Shaping a minibinder for the nuclease YqgF

How does a small protein cover a surface that mixes aromatic and aliphatic side chains with charges and exposed backbone? Nonpolar groups gain from burial, while polar groups that give up water need new partners. That is the problem at this site on the pre-16S rRNA-processing nuclease YqgF from Thermoplasmata. Every structure and every verdict on binding here comes from calculation, with nothing measured.

The target sequence is: MSGVKVIGIYTKDFSLYHDLMDAMKVKGLDFIVLSNPDRVPSKVGVVITSSLEKKIVSCKNVVSADNFRRVTDAVDKALQILRGKEHYMEIVIGIDPGEYPGVALLGDGKVVQTWCLSSVDETVGLVERLLRDYNAEVKVVRIGHGSRVYRDRIIKGLSSLKSFIEIVDETKTSPQTGFSREERNKKAAVKIGATPGRRFVGIGGGKKPTKGEIRDVQRKSRILSKGRITISEEVARKVLEGKISLKEAVEEK

The 66-residue starting binder is: MEILETLTFEFRGKPLTVTAYKKDDELYAKVEYDGRDYFFSSDEVESDPFLAILANANYSLYALLD

A model of the two together, with the target as the first chain:
């Protein structure tokens, strides 16, 4: 209760207001609509407004929604600011592929946020934004093995990113009662994100890992073991070839 | 009748005013736009009834005006 901050919304632009209201509802977020930009309640940790209105908002943290391609991106930035956590040792983005993909962001082993989306394009855009906006020493994308067509399309959309993608072998034993499809897909994404997977090699894969890729996996192993070990080049190559997971490589013994 | 909040906007170059108010223990919103008044109500089962009435008014009005 104490210390919990919320997003404030202030704008005289009714179209922006409408888009923000819709985005907050879709994301299931609490917020406050502000009538007076000069008097922002202390429980408001960030205000979303327009660039034209930014100057009149009396808040330390102001997000100008028109600086983003989508209003939902502005809301996500506001959430990042509210959480105050700008650096993680590890972030993991768990993806339950399918017609209605679930996505979960885990930071240092804890669930930060979950989503249920309606398309591959939305999923790729969200992952790109999360990888861009969150600072972490290790960033991993974990995708469930099922729903191959949707999975492969998501991976293709992410191919331009320098992300470490793992495929998770999952057992689909979701609860069938008491949960909506949205809730089930979000829960699946969390479980996928929490489950170590194997490196995705790709359709054009089979090329030998580069020196840079090997060094990067070795660096990740040192970070994930909290400095206890650095895996060998031979083991790093096996991780890059998808033969063992990075977590298994670090936990040997 | 108790006025809870008045919000002012601009929509399509014209002023738009939303007044949230309470009457007989129920929440309502009045929208004044382009010489017309629109009235909306909302359920009180939500955790923030004020936000609920604003959301209902927003979605309903936007559909009517678009």
């Amino acid at each position: 209760m104490s210390g919990v901050k919320v997003i404030g919304i202030y704008t005289k632009d009714f179209s922006l207001y409408h888009d923000l209201m819709d985005a907050m509802k879709v994301k299931g977020l609490d917020f406050i609509v502000l009538s007076n930009p000069d008097r922002v309640p202390s429980k408001v940790g960030v205000v979303i407004t327009s660039s034209l209105e930014k100057k009149i908002v009396s808040c330390k943290n102001v997000v100008s929604a028109d600086n983003f391609r989508r209003v939902t991106d502005a809301v996500d930035k506001a959430l990042q600011i509210l959480r105050g956590k700008e650096h993680y040792m590890e972030i993991v983005i768990g993806i339950d592929p399918g017609e209605y993909p679930g996505v979960a962001l885990l930071g240092d082993g804890k669930v930060v946020q979950t989503w249920c989306l309606s398309s591959v394009d939305e999923t790729v855009g969200l992952v790109e934004r999360l990888l861009r906006d969150y600072n972490a020493e290790v960033k991993v994308v974990r995708i469930g093995h099922g729903s191959r067509v949707y999975r492969d399309r998501i991976i293709k959309g992410l191919s331009s990113l320098k992300s470490f993608i793992e495929i998770v072998d999952e057992t689909k034993t979701s609860p069938q009662t008491g949960f909506s499809r949205e809730e089930r897909n979000k829960k699946a994404a969390v479980k996928i994100g929490a489950t170590p997977g194997r490196r995705f090699v790709g359709i054009g894969g089979g090329k030998k890992p580069t020196k840079g890729e090997i060094r990067d996996v070795q660096r990740k192993s040192r970070i994930l073991s909290k400095g206890r070990i650095t895996i060998s080049e031979e083991v790093a190559r096996k991780v890059l070839e998808g033969k063992i997971s990075l977590k298994e490589a670090v936990e040997e013994k | 009748m108790e006025i809870l909040e008045t919000l002012t906007f601009e929509f399509r170059g014209k002023p738009l005013t939303v007044t949230a108010y309470k009457k007989d223990d129920e929440l309502y919103a009045k929208v004044e736009y382009d010489g017309r008044d629109y009235f909306f109500s909302s359920d009180e089962v939500e955790s923030d009834p004020f936000l609920a009435i604003l959301a209902n008014a927003n979605y309903s009005l936007y559909a009517l005006l678009d």

The site includes the target's helical residues F14, Y17, H18, M21, D22 and K25, flanked by loops carrying K12 on one side and D30, F31, V33 and S35 on the other. The binder meets it mainly with its first strand and its helix. Mutations always refer to the binder, and each design is made from and compared with the best design so far.

What does A63H do in the binder's helix? It is predicted to be neutral. Neither alanine nor the larger histidine keeps in contact with the target, so the added ring has no evident partner. The starting design stays.

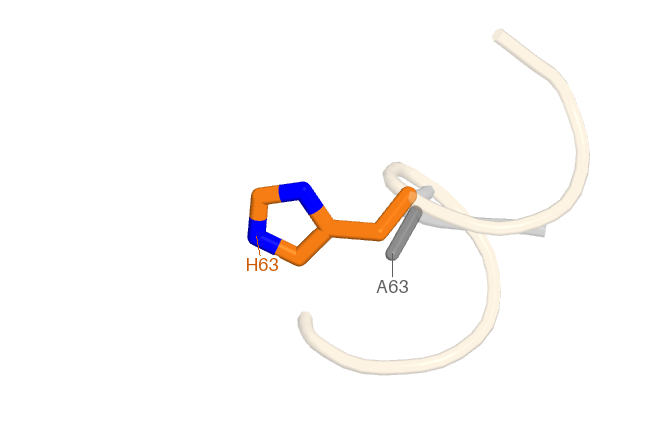
Binder mutation A63H, with no target residue near enough to draw; in all close-ups the old side chain is gray, the new one orange and any target residues blue. The close-ups each come from a single predicted structure, whose polar contacts are dashed; a bond that most other predictions lack is treated as absent in the text.

How does E5A/T6V/F11Y/Y59G fare? It is expected to be a weaker binder and is set aside. Binder Y59 lies against target H18, D22 and K25 and hydrogen bonds to D22, whereas glycine only grazes H18. Alanine at binder position 5 gives up a hydrogen bond to target S35, and the bond from binder N58 to target H18 also goes. On the first strand, V6 loses a faint contact with target S35, while Y11 still meets target F14. The removed side chains at 5 and 59 are plausible causes, but neither is tested alone.

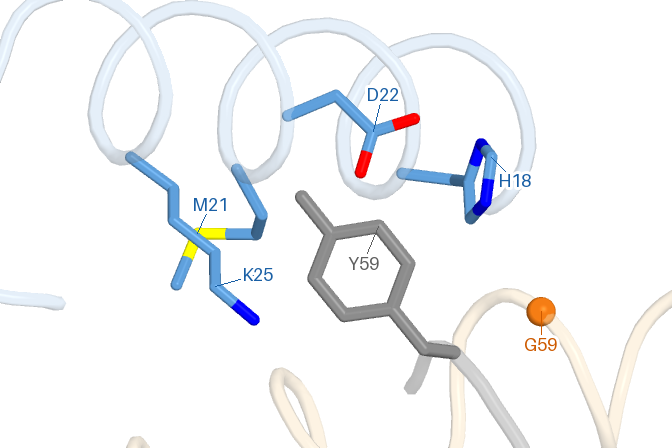
Binder mutation Y59G with target H18, M21, D22 and K25.

What follows from D25G, in a binder loop? The calculation is indifferent to it. Glycine removes a charge and allows more backbone freedom, but neither residue engages the target. The mutation is not kept.

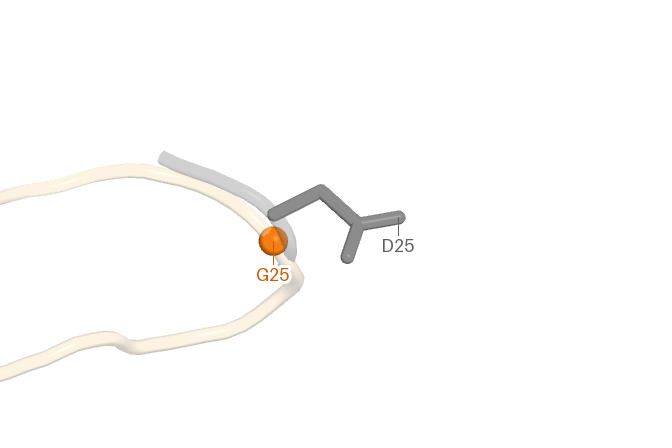
Binder mutation D25G, with no target residue close enough to show.

What about E10I/K22R/N58V? The set brings a predicted gain and becomes the best design so far. In the binder's helix, N58 touches target Y17 and H18 and hydrogen bonds to H18. Valine gives up that bond but extends its contacts to target F14 and M21, while binder L54 gains target Y17 and binder Y59 gains target M21. A nonpolar side chain probably suits this largely nonpolar pocket better than an amide. Binder I10 keeps the backbone hydrogen bonds to target K12 and F14, and its branched side chain suits a strand; binder position 22 stays off the interface. The credit belongs to the three together.

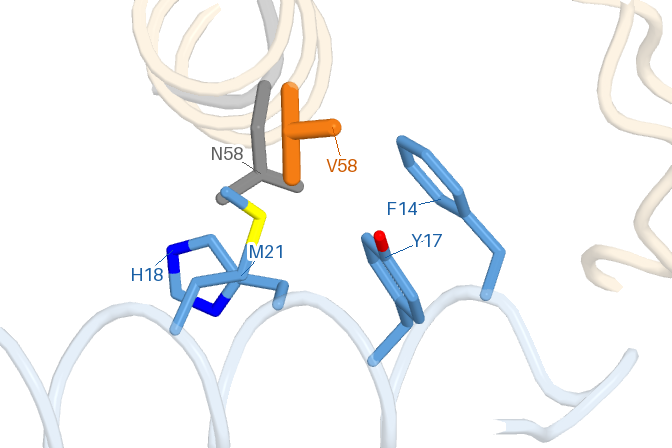
Binder mutation N58V with target F14, Y17, H18 and M21.

Where does I10E/L16A/L51Y/A57G lead? It gives a large predicted loss and is discarded. Beforehand, binder I10 pairs with the target backbone, binder L16 rests on target F14, binder L51 rests on target F31, and binder A57 makes no lasting contact. The variant cannot be placed reliably, so its new contacts are unknown. Alanine could leave a gap, tyrosine could crowd its neighbors, and glycine could loosen the helix.

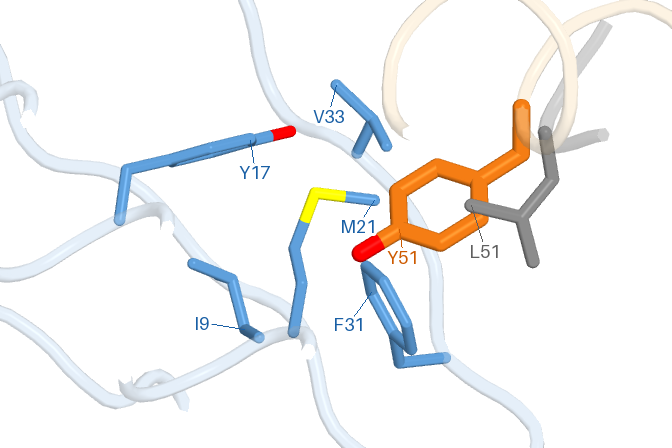
Binder mutation L51Y, overlaid on the earlier design's pose, with target I9, Y17, M21, F31 and V33.

What is the effect of E26R, on the binder's third strand? This design is expected to be a much stronger binder, and the mutation is carried forward. Neither glutamate nor arginine holds a contact with the target. Elsewhere, binder L51 gains target V33, and binder Y59 loses its hydrogen bond to the backbone of target D22. These small shifts do not explain so large a gain. Reversing the charge may act through the binder's fold or through longer-range electrostatics.

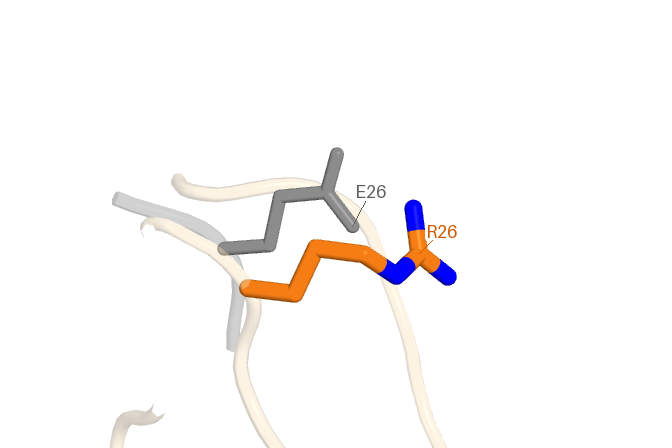
Binder mutation E26R, with no target residue within drawing range.

How does S41I/V45N/A55Y/L61I compare? It is favored by the calculation and becomes the best design so far. Binder A55 hardly reaches target M21, but tyrosine extends from the helix to lie against target M21, K25 and F31 and hydrogen bonds to the backbone of M21 and K25. A ring with a polar tip seems well matched to this mixed surface. Binder I61 keeps the contact with target F14, while positions 41 and 45 make none. Binder L51 also trades target V33 for D30, and binder L7 picks up V33. Y55 is the most visible change, though its share is not isolated.

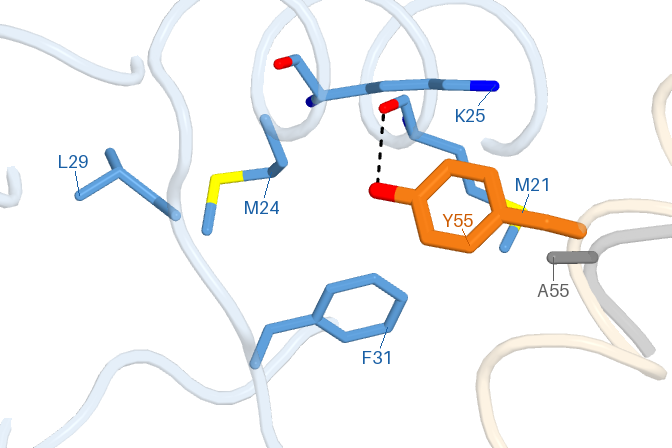
Binder mutation A55Y with target M21, M24, K25, L29 and F31.

What happens with F9A, on the binder's first strand? It is predicted to be strongly deleterious and is rejected. Binder F9 spans target K12, F14 and Y17, right beside the backbone pairing, and with alanine no dependable arrangement of the complex emerges. Since this mutation comes alone, the loss traces to removing the ring, which probably fills the space among these residues and steadies the strand.

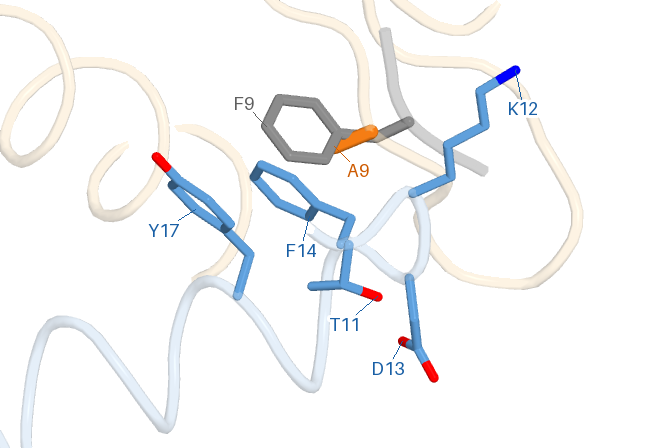
Binder mutation F9A, overlaid on the earlier design's pose, with target T11, K12, D13, F14 and Y17.

And N56K, in the binder's helix? The result is a far poorer predicted binder, which is not kept. Neither asparagine nor lysine engages the target, yet binder F50 loses target V33, binder L51 loses target D30, and binder Y59 loses target K25. The lysine may disturb how the helix sits, but the contacts do not reveal how.

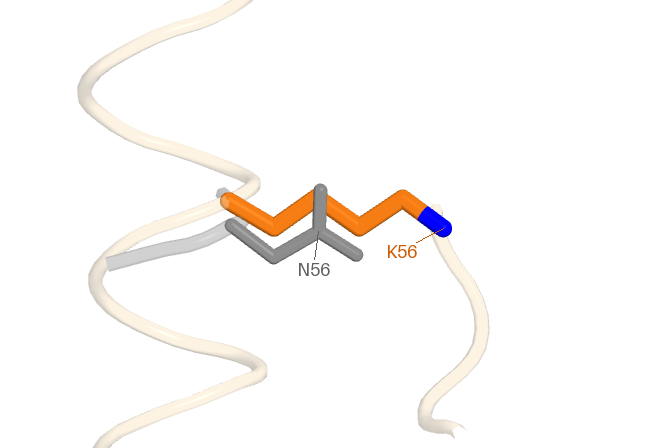
Binder mutation N56K, with no target residue near enough to appear.

What comes of T17I, on the binder's second strand? There is no clear predicted change, and threonine stays. Both residues are branched and comfortable in a strand, and neither makes a persistent contact with the target.

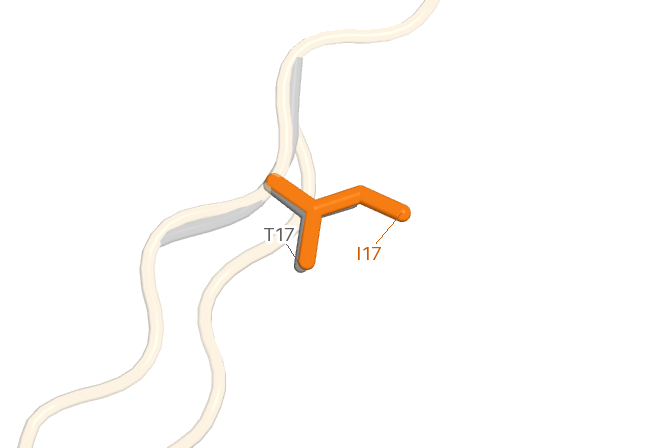
Binder mutation T17I, with no target residue close enough to draw.

How is I10N/L16F/Y55F judged? The calculation strongly disfavors it, so it is dropped. Binder N10 retains the backbone bonds to target K12 and F14, and binder F16 still touches target F14. Binder F55 covers target M21, K25 and F31 as tyrosine does, but without the hydroxyl it loses the hydrogen bonds to the backbone. The same helix contacts vanish as with N56K. The missing hydroxyl may contribute, as may asparagine's poor fit to a strand or extra bulk at position 16.

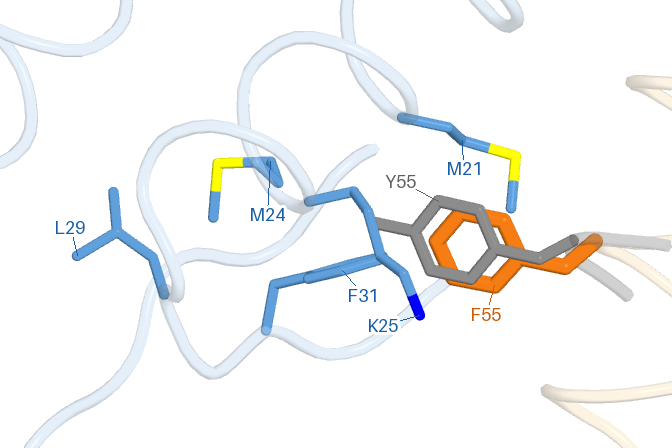
Binder mutation Y55F with target M21, M24, K25, L29 and F31.

What does E44P do in a binder loop? It is predicted to be neutral and is not adopted. Proline removes a charge and restricts the backbone, which this loop appears to tolerate. Neither residue has a partner on the target.

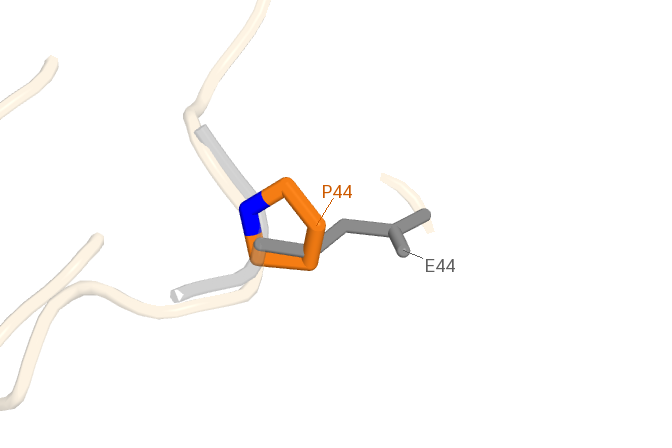
Binder mutation E44P, with no target residue close enough to be shown.

What results from T6N/F9W/L16F/Y59D? The predicted loss is large, and the design is discarded. Binder T6 only brushes target S35, but binder F9 and L16 both meet target F14, and binder Y59 bonds to target D22. The variant has no trustworthy modelled position, so explanations are conjecture. Larger side chains at 9 and 16 could crowd each other, and aspartate at 59 would bring a negative charge toward target D22.

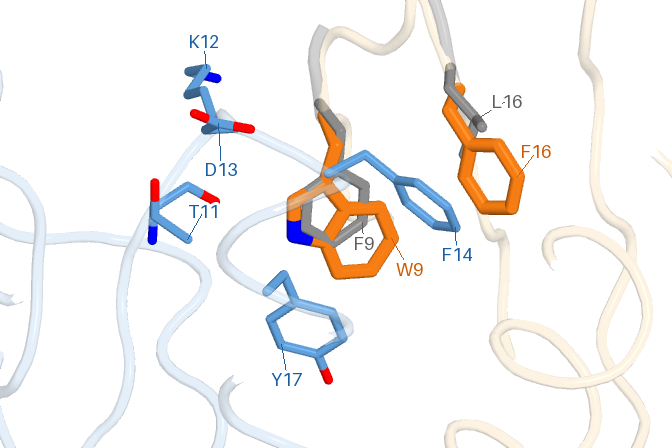
Binder mutations F9W and L16F with target T11, K12, D13, F14 and Y17.

Where does I10L/F11H/Y55F stand? It is a poorer predicted binder and is left behind. Binder L10 preserves the backbone pairing, and binder H11 still meets target F14, though with a more polar ring. Binder F55 again keeps the nonpolar contacts and loses the hydrogen bonds, while binder F50 and L51 lose target V33 and D30 respectively. Both designs with Y55F fare worse, which suggests a role for the hydroxyl, but each has other mutations too.

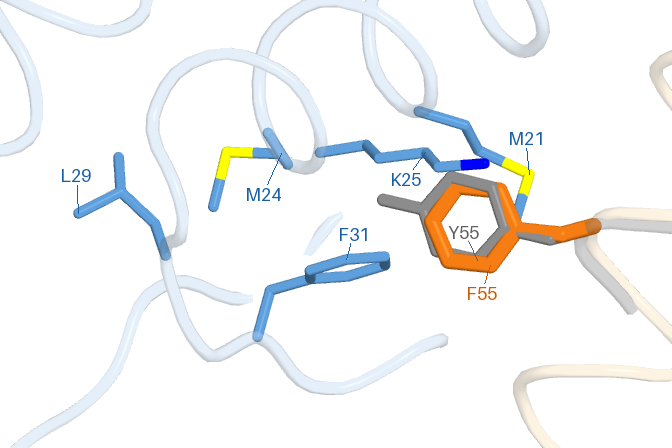
Binder mutation Y55F beside target M21, M24, K25, L29 and F31.

What is the outcome of T6V/F11Y/L16I/L51E? It is expected to be a much weaker binder and is not retained. Binder L51 lies against target D30 and F31, whereas glutamate gives up that packing and sets its negative charge near D30. Binder F50 also loses target V33, and binder Y55 loses its bond to the backbone of target M21. Binder V6 still skims target S35, and binder Y11 and I16 still reach target F14. Charge repulsion is therefore a likely contributor, though not an isolated one.

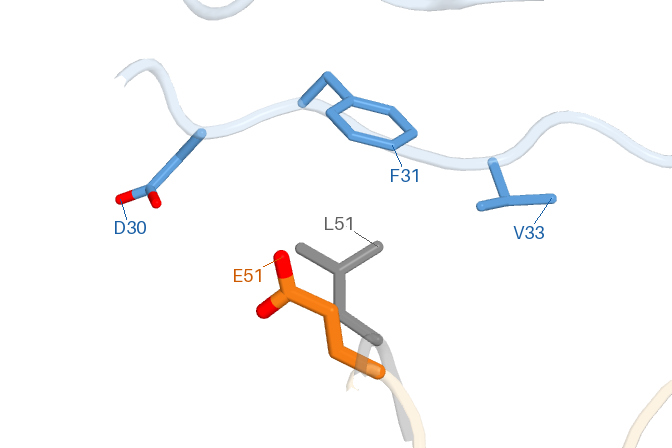
Binder mutation L51E with target D30, F31 and V33.

The best design overall carries E10I/K22R/E26R/S41I/V45N/A55Y/N58V/L61I. It is a far better predicted binder than the start, and its interface is modelled with confidence.

Its sequence is: MEILETLTFIFRGKPLTVTAYRKDDRLYAKVEYDGRDYFFISDENESDPFLAILYNAVYSIYALLD

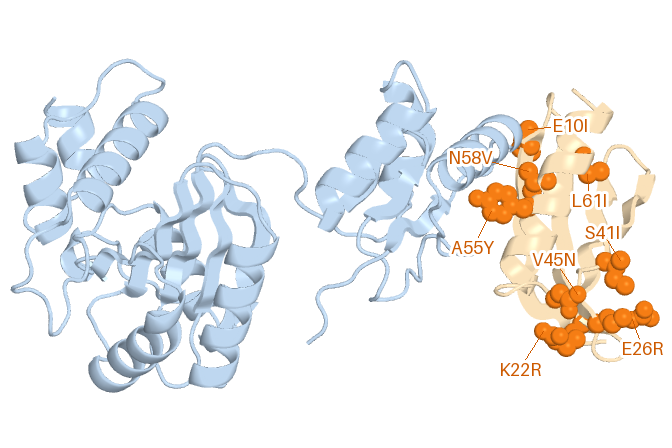
The whole final complex, with the target pale blue, the binder pale orange and side chains that differ from the start as orange spheres.

What, then, does this target want? The predictions favor a binder strand whose backbone at position 10 pairs with target K12 and F14, with phenylalanine at 9 as the best-supported anchor. Binder F11, L16, I61 and Y62 surround target F14 with nonpolar surface, while binder E5 and L7 meet target S35 and V33. Along the binder's helix, the favored design has nonpolar F50, L51 and L54 over the target's F31 and V33 region, a compact valine at 58, and tyrosines at 55 and 59 that combine ring contacts with hydrogen bonds. The evidence for those choices comes from modelled contacts and grouped mutations.

The calculations argue against removing the ring at binder position 9 and, less directly, against stripping the tyrosines, resizing L16 or placing acids near target D22 and D30. Binder D48 remains close to target D30, a possible repulsion that is untested. Positions outside the interface also deserve care: several tolerate change, but the predictions strongly favor arginine over glutamate at 26 and asparagine over lysine at 56.